Mutating an antibody Fv against a Brachyspira HMA domain

The target was an HMA domain-containing protein from Brachyspira, possibly a single domain of the full protein, and the binder was an antibody Fv. All structures and changes in binding described here were computed, and none was checked by experiment.

Target sequence: MKNVTIKIKGMGCQNCVKAVTEELSALDGVSKVNVSLENACAEVEYDESKVSTDKMLDTIKELEYEPSL

Starting design: VH: QVQLQESGPGLVKPSETLSLTCTVSGYSISDDSIWGWIRQPPGKGLEWIGSILDGRFKYYNPSLKTRVTISVDTSKNQFSLKLSSVTAADTAVYYCARFNYDFSDPSGLSDDDIHIWGQGTMVTVSS VL: QSALTQPPSASGSPGQSVTISCTGTSSDSRYFDDISWYQQHPGKAPKLMIYEDSKRPSGVPDRFSGSKSGNTASLTVSGLQAEDEADYYCSSLGHKNELVFGGGTKLTVL

Folding the sequences together gives this model.
Amino acid sequence: MKNVTIKIKGMGCQNCVKAVTEELSALDGVSKVNVSLENACAEVEYDESKVSTDKMLDTIKELEYEPSL
Amino acid sequence: QVQLQESGPGLVKPSETLSLTCTVSGYSISDDSIWGWIRQPPGKGLEWIGSILDGRFKYYNPSLKTRVTISVDTSKNQFSLKLSSVTAADTAVYYCARFNYDFSDPSGLSDDDIHIWGQGTMVTVSS
Amino acid sequence: QSALTQPPSASGSPGQSVTISCTGTSSDSRYFDDISWYQQHPGKAPKLMIYEDSKRPSGVPDRFSGSKSGNTASLTVSGLQAEDEADYYCSSLGHKNELVFGGGTKLTVL
Repeated sequence: MKNVTIKIKGMGCQNCVKAVTEELSALDGVSKVNVSLENACAEVEYDESKVSTDKMLDTIKELEYEPSL
Repeated sequence: QVQLQESGPGLVKPSETLSLTCTVSGYSISDDSIWGWIRQPPGKGLEWIGSILDGRFKYYNPSLKTRVTISVDTSKNQFSLKLSSVTAADTAVYYCARFNYDFSDPSGLSDDDIHIWGQGTMVTVSS
Repeated sequence: QSALTQPPSASGSPGQSVTISCTGTSSDSRYFDDISWYQQHPGKAPKLMIYEDSKRPSGVPDRFSGSKSGNTASLTVSGLQAEDEADYYCSSLGHKNELVFGGGTKLTVL
């Protein structure tokens, strides 16, 4: 299990937090997701053999937010 | 202490462009907030036109998107609305507003840290 | 079309309580959160009465209360006074950063 912090710009709502949390948690290999509006980031615990950080970034981009590592 | 003031012409001819400016004092438009334009036709409800998040990300009501441009001038701490090809249906009171989206700070919210509206400006579309 | 549904009118006598509902569509129920309520007197800008479902800004009397259950938010006005006669709007900020308003409820104090 690894941990990553993904910076996320373009989240302007509590419902945005729910959307990012739901979509990241649905990825096979993600075990924990903590999204913070205050810190503009998501903290993710994941199995690197099942999911990549690039897949997480793509997932957040599909929600029309601006992620980076 | 956050204050918003709409300015612009109160009368616009059909087919022309409605142009309004919101001047913000007491807060930077580049900081964590949503800066929105909302309108209300006489005797009707509130309609969101579009918003700017944190001074850069723009969102528009799909029913108006082809006619709406929202822009920012950070040096003047202003954001602006242009609505093209207006008709009588665009006659309304136009409000600018700031919406706070992060309520996780327990240090206390004041009225200035919550949702703040300008006083509104009436725009009439008429020949 | 509004994605938030309010009754067009509500009424009560002075001293009574009135509850105004705001219901999201079932397709959006997962993201029905952070509900605000606005009071608007004729000719005036909307005034924030409730934010984050149930919180009052300073200066708003505690006889205004907000609650949310499932896909329905409620504004309750207790101890009705003549000055409470106004239009009331609910709003939500959706997950695509869209601002949504209910259609409004005209509250009459009889």

Residues are numbered sequentially along each chain. Binder residues are marked VH or VL, and all others belong to the target.

The starting design sat over the target loop running from Gly10 to Cys13 and the helix that follows it. VH Ile34, Leu53, Phe57 and Tyr101 lay against the loop's glycines, while CDR-H3 also reached Leu37 and Glu38. CDR-L1 ran along the helix, forming salt bridges to Lys18 and Glu22, and CDR-L3 met both the loop and Asn15. Each candidate was made from the best design so far, called the baseline, and compared with it.

1. The first candidate changed VL Phe32 to Glu in CDR-L1, where the ring had only grazed target Asn15. Predicted affinity was far lower, and the starting design remained the baseline. No reliable pose emerged. So faint a contact does not explain the result, though the ring may have supported the antibody's own loop.

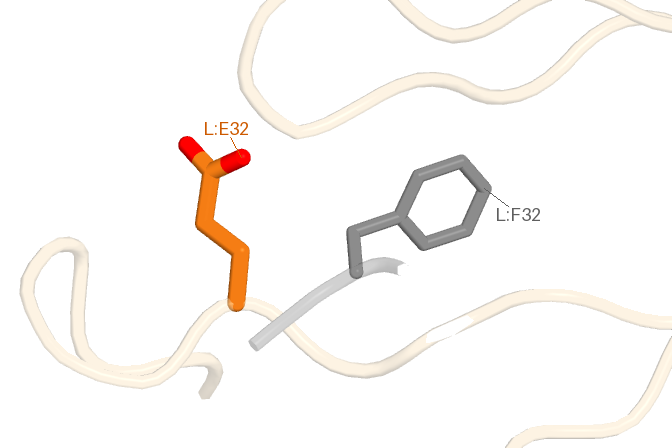
VL Phe32 to Glu, with no target residue near enough to draw; close-ups show the old side chain in gray, the new one in orange and target residues in blue. Dashes in these pictures mark polar contacts in a single prediction; the discussion ignores those that don't recur across predictions.

2. Two mutations came together: VH Ile34 to Val and VL Asp34 to Ser. The isoleucine had rested on target Gly12, and the aspartate on Gln14. The calculation strongly disfavored the pair, which was dropped. The complex could not be modelled with confidence. Both side chains became smaller and may have fallen short of their partners, but their effects cannot be separated.

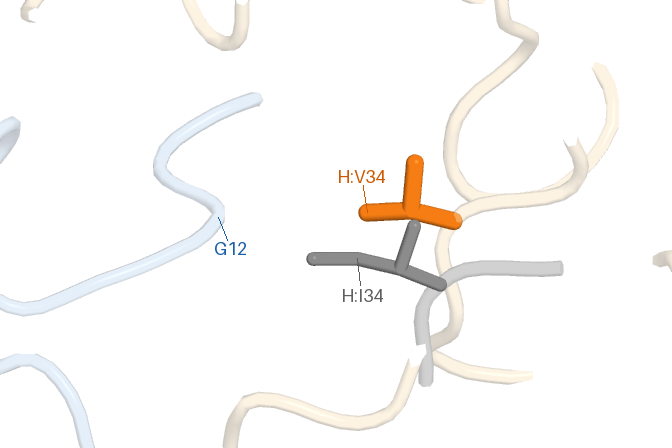
VH Ile34 to Val, beside target Gly12.

3. VH Leu53, which lay across target Gly10 and Gly12 from CDR-H2, was changed to Tyr. The candidate underperformed in silico and was set aside. Its placement was uncertain. Glycines let a partner come very close to the backbone, and a large, rigid ring may have fitted that space less well than leucine.

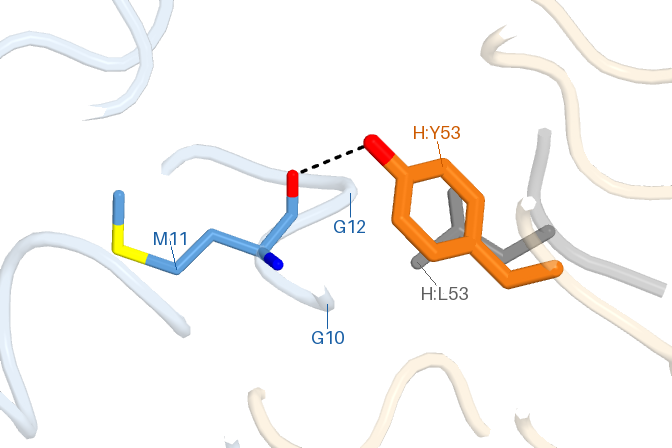
VH Leu53 to Tyr, with target Gly10, Met11 and Gly12.

4. This candidate combined VL Arg30 to Lys with VL Gly94 to Ala. Arg30 had formed a salt bridge with target Glu22, while Gly94 had only brushed Cys13, Asn15 and Cys16. Together they were predicted to diminish binding, so neither was kept. Lysine preserved the salt bridge and alanine made the same faint contacts as glycine, leaving the decline unexplained.

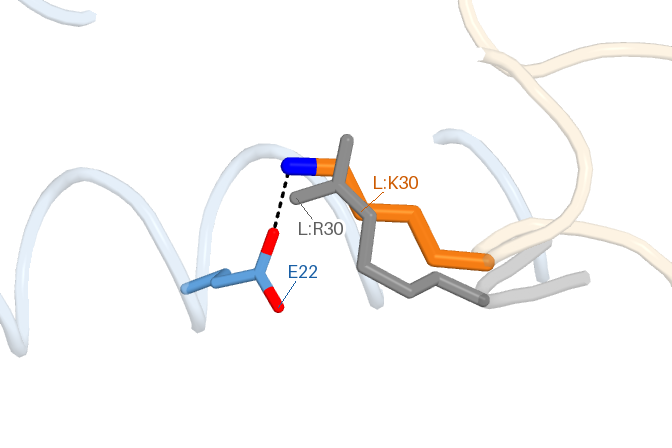
VL Arg30 to Lys, with target Glu22.

5. In CDR-H1, VH Asp32 had no lasting contact with the target, and the mutation was Asp32 to Arg. The calculation favored it, and it entered the baseline. Arginine hydrogen-bonded to the backbone of target Leu37. Its length and hydrogen-bond donors probably suited that loop, and replacing a negative charge with a positive one near target Glu38 may also have helped.

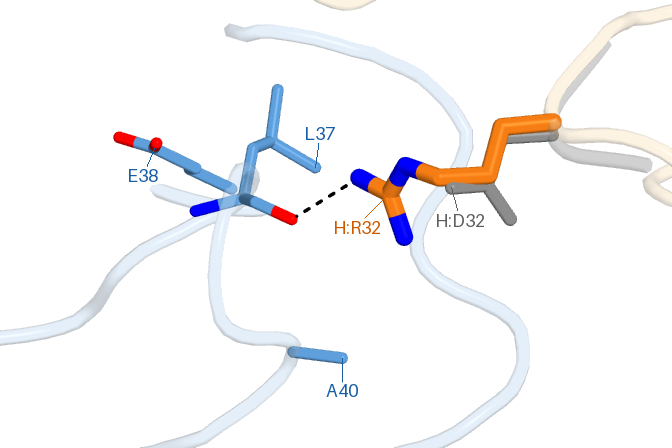
VH Asp32 to Arg, with target Leu37, Glu38 and Ala40.

6. Next came VH Tyr101 to Ser, at a CDR-H3 position whose ring had pressed against target Gly12 and Leu37. Predicted affinity was lower, and tyrosine stayed. Serine hydrogen-bonded to the Gly12 backbone, and VH Phe103 made contact with Leu37. These gains apparently did not replace the broad surface that the tyrosine had covered.

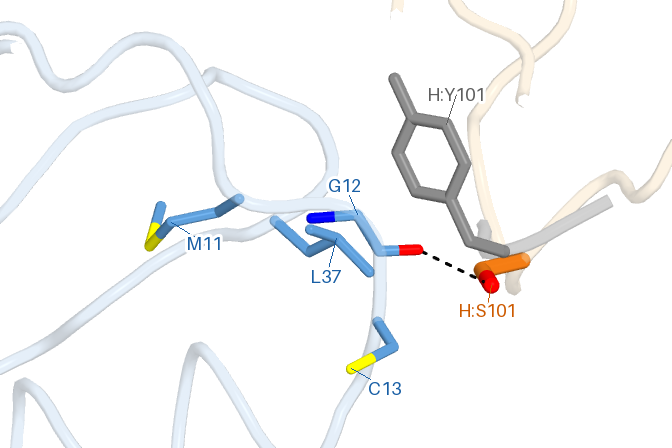
VH Tyr101 to Ser, with target Met11, Gly12, Cys13 and Leu37.

7. VH Leu53 to Tyr was tried again, now alongside VH Arg32, with leucine still covering target Gly10 and Gly12. It was predicted to be very damaging and was discarded. Tyrosine touched both glycines and Met11, and hydrogen-bonded to the Met11 backbone. VH Arg32 and Phe103 gained contacts at Leu37 or Glu38, but VH Tyr101 left Gly12 and VH Ser104 lost its bond to Glu38. The ring may have won its place by disturbing its neighbors.

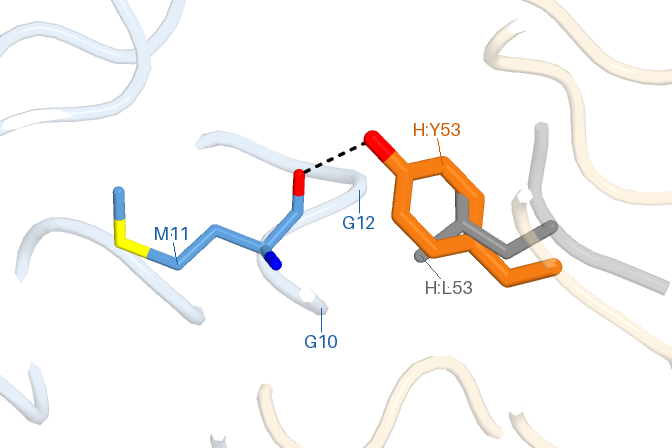
VH Leu53 to Tyr, with target Gly10, Met11 and Gly12.

8. The mutation VL Gly94 to Ser added a side chain to CDR-L3, where glycine had skimmed target Cys13, Asn15 and Cys16. This candidate outperformed in silico and became the baseline. Serine's own contacts were just as faint. Elsewhere, VH Arg32 gained a hydrogen bond to the Glu38 backbone and VL Asp34 one to the Gln14 backbone, while VH Ser104 lost its bond to Glu38. The effect was probably indirect, perhaps through the shape of the loop.

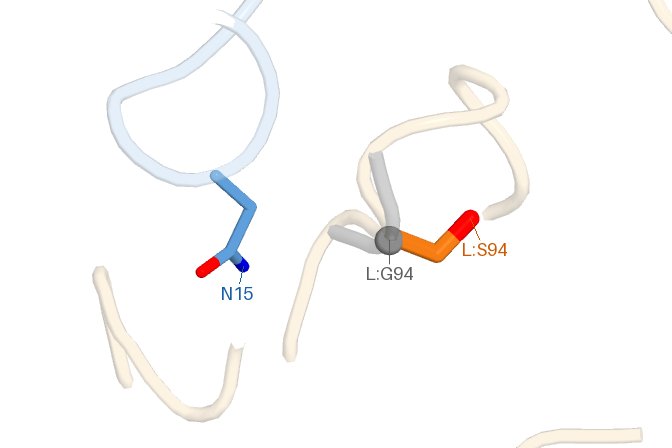
VL Gly94 to Ser, near target Asn15.

9. VL Asp33 had a backbone hydrogen bond with target Asn15 and a salt bridge with Lys18. Changing Asp33 to Thr was predicted to diminish binding sharply, and the baseline stood. Threonine touched and hydrogen-bonded to Asn15, but the salt bridge was gone, as were the contacts of VL Tyr31 with Asn15 and Lys18. Leaving the lysine without its negative partner was a likely cost.

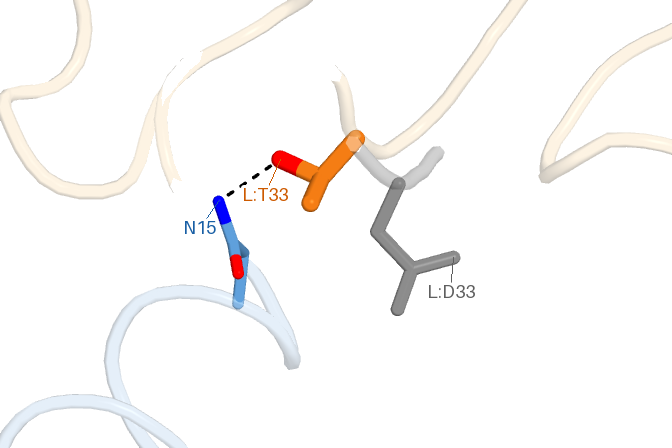
VL Asp33 to Thr near target Asn15, with the old binder superimposed on the new pose.

10. The neighboring VL Asp34, hydrogen-bonded to the backbone of target Gln14, was changed to Thr. Predicted affinity fell a long way, so aspartate was retained. Threonine rested against Gln14 without that bond. VL Tyr31 again came away from Asn15 and Lys18, while VL Arg30 reached Ala19 and Glu23. The branched side chain may have shifted CDR-L1 unfavorably, though no single contact clearly accounts for the result.

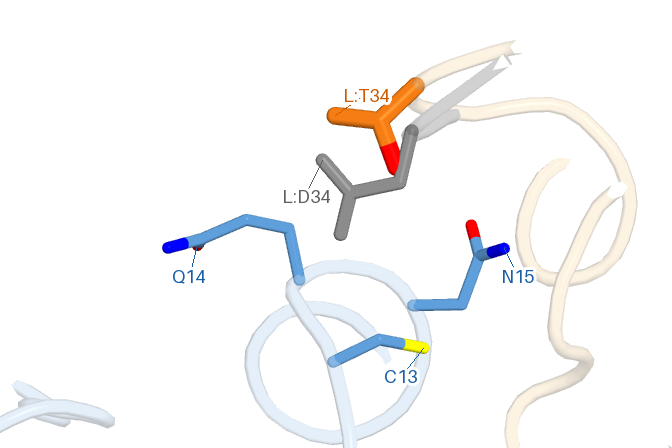
VL Asp34 to Thr, with target Cys13, Gln14 and Asn15.

11. In CDR-L3, VL Asn97 had hydrogen-bonded to the backbone at target Gly10 and Gly12. The mutation Asn97 to Ile was heavily disfavored by the calculation and was not kept. There was no dependable pose to inspect. Isoleucine is similar in size but its side chain cannot hydrogen-bond, which would plausibly leave polar backbone groups covered and unpaired.

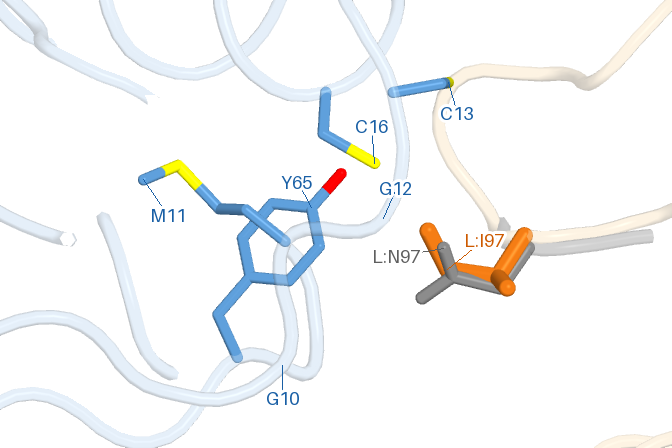
VL Asn97 to Ile, superimposed on the earlier design's pose, with target Gly10 to Cys13, Cys16 and Tyr65.

12. VL Asn97 to Ser offered a small hydroxyl in place of the amide that bridged target Gly10 and Gly12. This candidate underperformed badly in silico, leaving the baseline unchanged. Its pose was also unresolved. Polarity alone seemed insufficient, probably because serine lacks the reach and bonding geometry of asparagine.

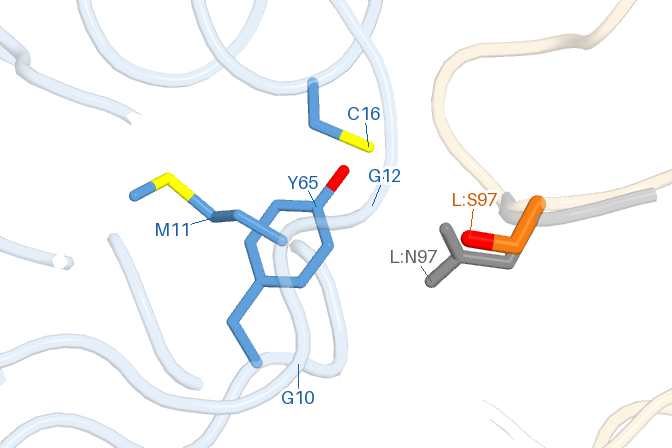
VL Asn97 to Ser, with target Gly10, Met11, Gly12, Cys16 and Tyr65.

13. VH Leu53 to Gln put a polar side chain where leucine had covered target Gly10 and Gly12. The calculation disfavored it by a wide margin, and leucine stayed. Glutamine hydrogen-bonded to the backbone of Gly10 and Met11 but gave up the close packing, and VL Arg30 gained a salt bridge to Glu23. Taken with the tyrosine results, this suggested that a compact nonpolar fit mattered more here than added hydrogen bonds.

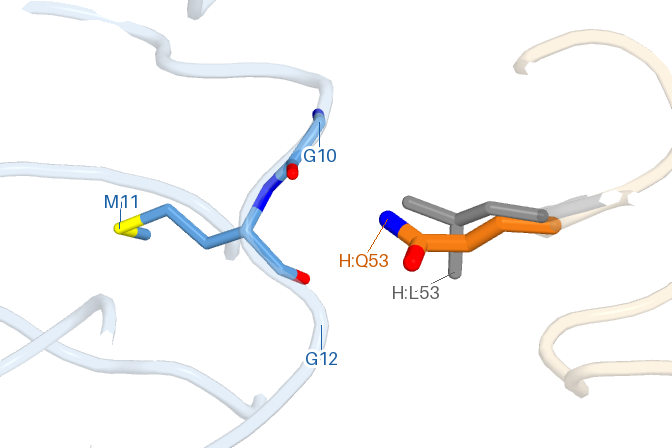
VH Leu53 to Gln, with target Gly10, Met11 and Gly12.

14. VH Tyr59 in CDR-H2 had made only glancing contact with target Gly10. With Tyr59 changed to Arg, predicted affinity was much lower, and the mutation was dropped. Arginine reached the backbone of target Glu64 with a hydrogen bond. The contacts do not explain the loss, although the ring may have braced nearby antibody residues.

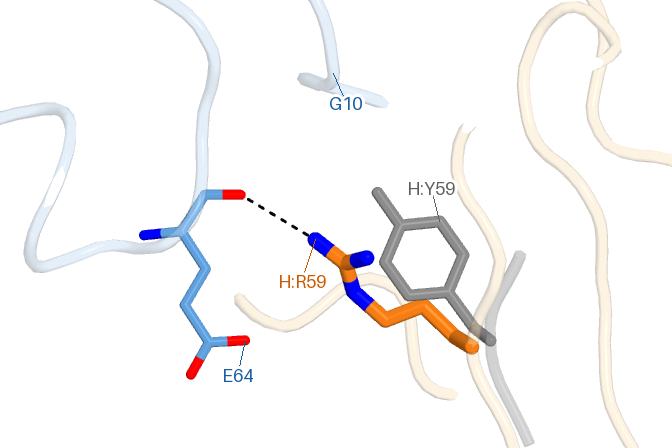
VH Tyr59 to Arg, with target Gly10 and Glu64.

15. This candidate paired VL Tyr31 to Asn with VL Leu93 to Val. Tyr31 had lain along target Asn15, Lys18 and Ala19, and Leu93 against Gly12 and Cys13, each with a backbone hydrogen bond to Asn15. The pair was predicted to boost binding, and both joined the baseline. Asn31 scarcely reached Asn15, while Val93 kept the Cys13 contact and the Asn15 bond. VL Arg30 settled onto Lys18 and Ala19, and VH Ser104 regained Glu38, though VH Ile34 left Gly12 and VL Asp34 lost its bond to Gln14. Smaller side chains may have let the Fv reseat, but neither mutation can be credited alone.

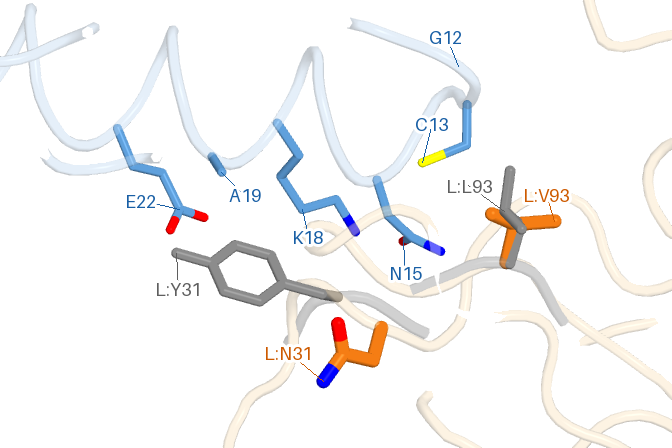
VL Leu93 to Val and VL Tyr31 to Asn, with target Gly12, Cys13, Asn15, Lys18, Ala19 and Glu22.

16. VH Tyr101 to Asn was combined with the reversion VL Ser94 to Gly. Tyrosine had covered target Gly12 and Leu37, and serine had lightly touched Cys13, Asn15 and Cys16. The combination was predicted to be damaging and was set aside. Asn101 hydrogen-bonded to the Gly12 backbone without the ring's packing, Gly94 stayed in faint contact, and VH Ile34 returned to Gly12. Candidates 6 and 8 suggested that either mutation could have contributed.

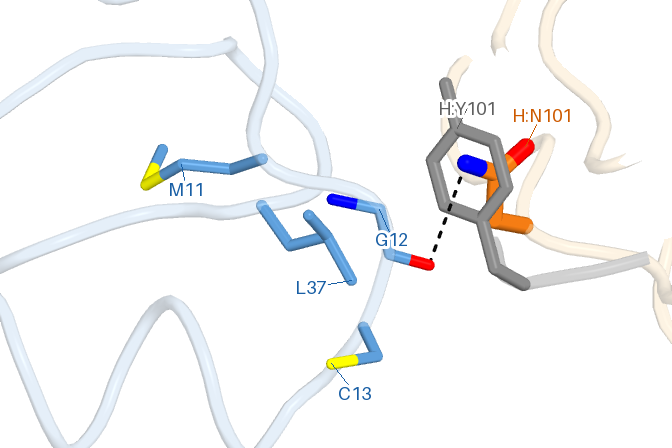
VH Tyr101 to Asn, with target Met11, Gly12, Cys13 and Leu37.

17. VL Asn97, still bonded to the backbone of target Gly10 and Gly12, was changed to Phe. Predicted affinity dropped steeply, and asparagine was retained. The calculation found no convincing pose. As with isoleucine and serine, the likely problem was loss of the amide's fit to the backbone, perhaps compounded here by bulk.

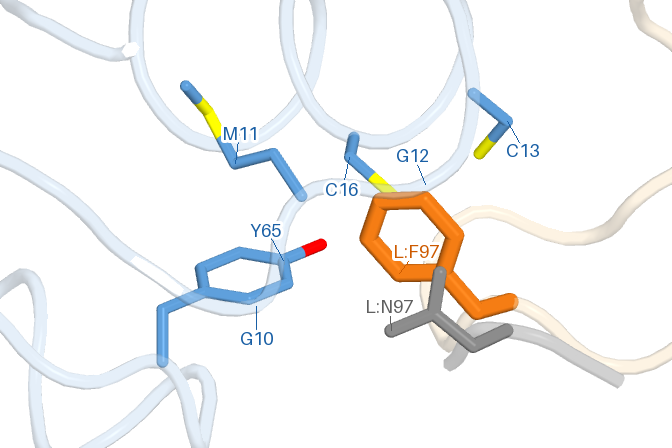
VL Asn97 to Phe, superimposed on the earlier design's pose, with target Gly10 to Cys13, Cys16 and Tyr65.

18. VH Arg56 to Glu reversed a charge in CDR-H2. Arginine had formed a salt bridge with target Glu66 while sitting near the like charge of Lys9. The mutation was predicted to be tolerated, with about the same affinity, and the baseline was kept. Glutamate lost the bridge and now faced a like charge in Glu66. With opposite target charges side by side, either choice probably met some repulsion.

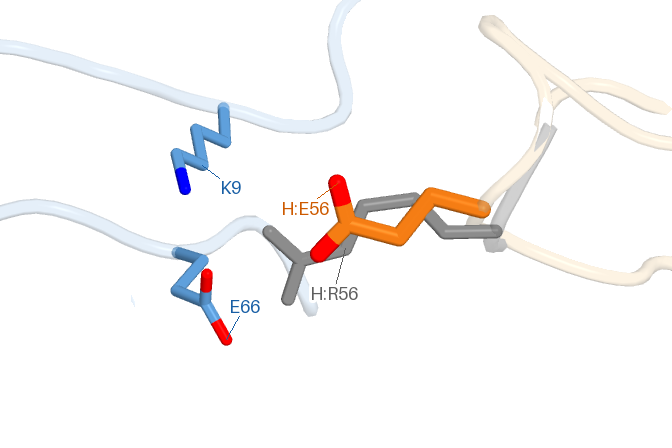
VH Arg56 to Glu, with target Lys9 and Glu66.

The best design overall was candidate 15, carrying VH Asp32 to Arg and VL Tyr31 to Asn, Leu93 to Val and Gly94 to Ser. Its predicted affinity was far higher than that of the starting design, and its interface was modelled with confidence.

Final design: VH: QVQLQESGPGLVKPSETLSLTCTVSGYSISDRSIWGWIRQPPGKGLEWIGSILDGRFKYYNPSLKTRVTISVDTSKNQFSLKLSSVTAADTAVYYCARFNYDFSDPSGLSDDDIHIWGQGTMVTVSS VL: QSALTQPPSASGSPGQSVTISCTGTSSDSRNFDDISWYQQHPGKAPKLMIYEDSKRPSGVPDRFSGSKSGNTASLTVSGLQAEDEADYYCSSVSHKNELVFGGGTKLTVL

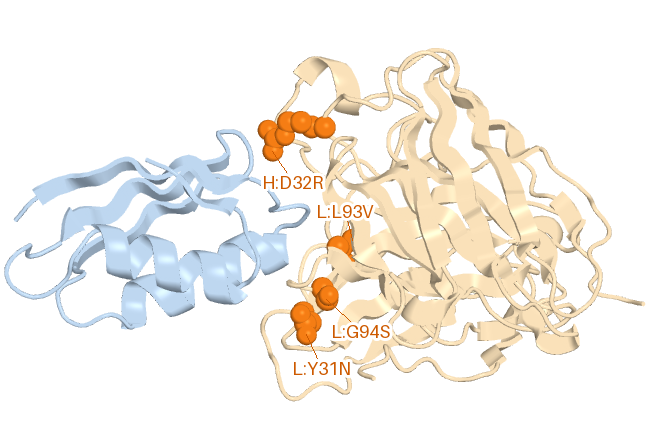
The whole final complex, with the target in pale blue, the binder in pale orange and side chains that differ from the start as orange spheres.

Against this target, the predictions favor a close fit around the Gly10 to Cys13 loop: a medium-sized nonpolar side chain at VH Leu53, an aromatic ring spanning Gly12 and Leu37 at VH Tyr101, and an amide bonding to the glycine backbone at VL Asn97. Beside that loop, they favor a long, positive hydrogen-bond donor at VH Arg32, reaching the backbone of Leu37 and Glu38.

Along the helix, the favored design surrounded target Asn15 with hydrogen bonds from both VL loops and matched the charges, with VL Asp33 facing Lys18 and VL Arg30 facing Glu22 and Glu23. The predictions also favor keeping VL Asp34 beside Gln14, serine over glycine at VL position 94, and the smaller VL Asn31 and Val93 as a pair. The sign of the charge at VH position 56 appeared to matter little.

They argue against a bulky or polar replacement for VH Leu53, a small polar one for VH Tyr101, and disturbing VL Asn97 or the two CDR-L1 aspartates. They also disfavor trading the rings of VL Phe32 and VH Tyr59 for charged side chains, however little those rings seemed to touch the target. A new hydrogen bond was favored where a side chain had previously made no steady contact, but did not compensate where close packing was given up.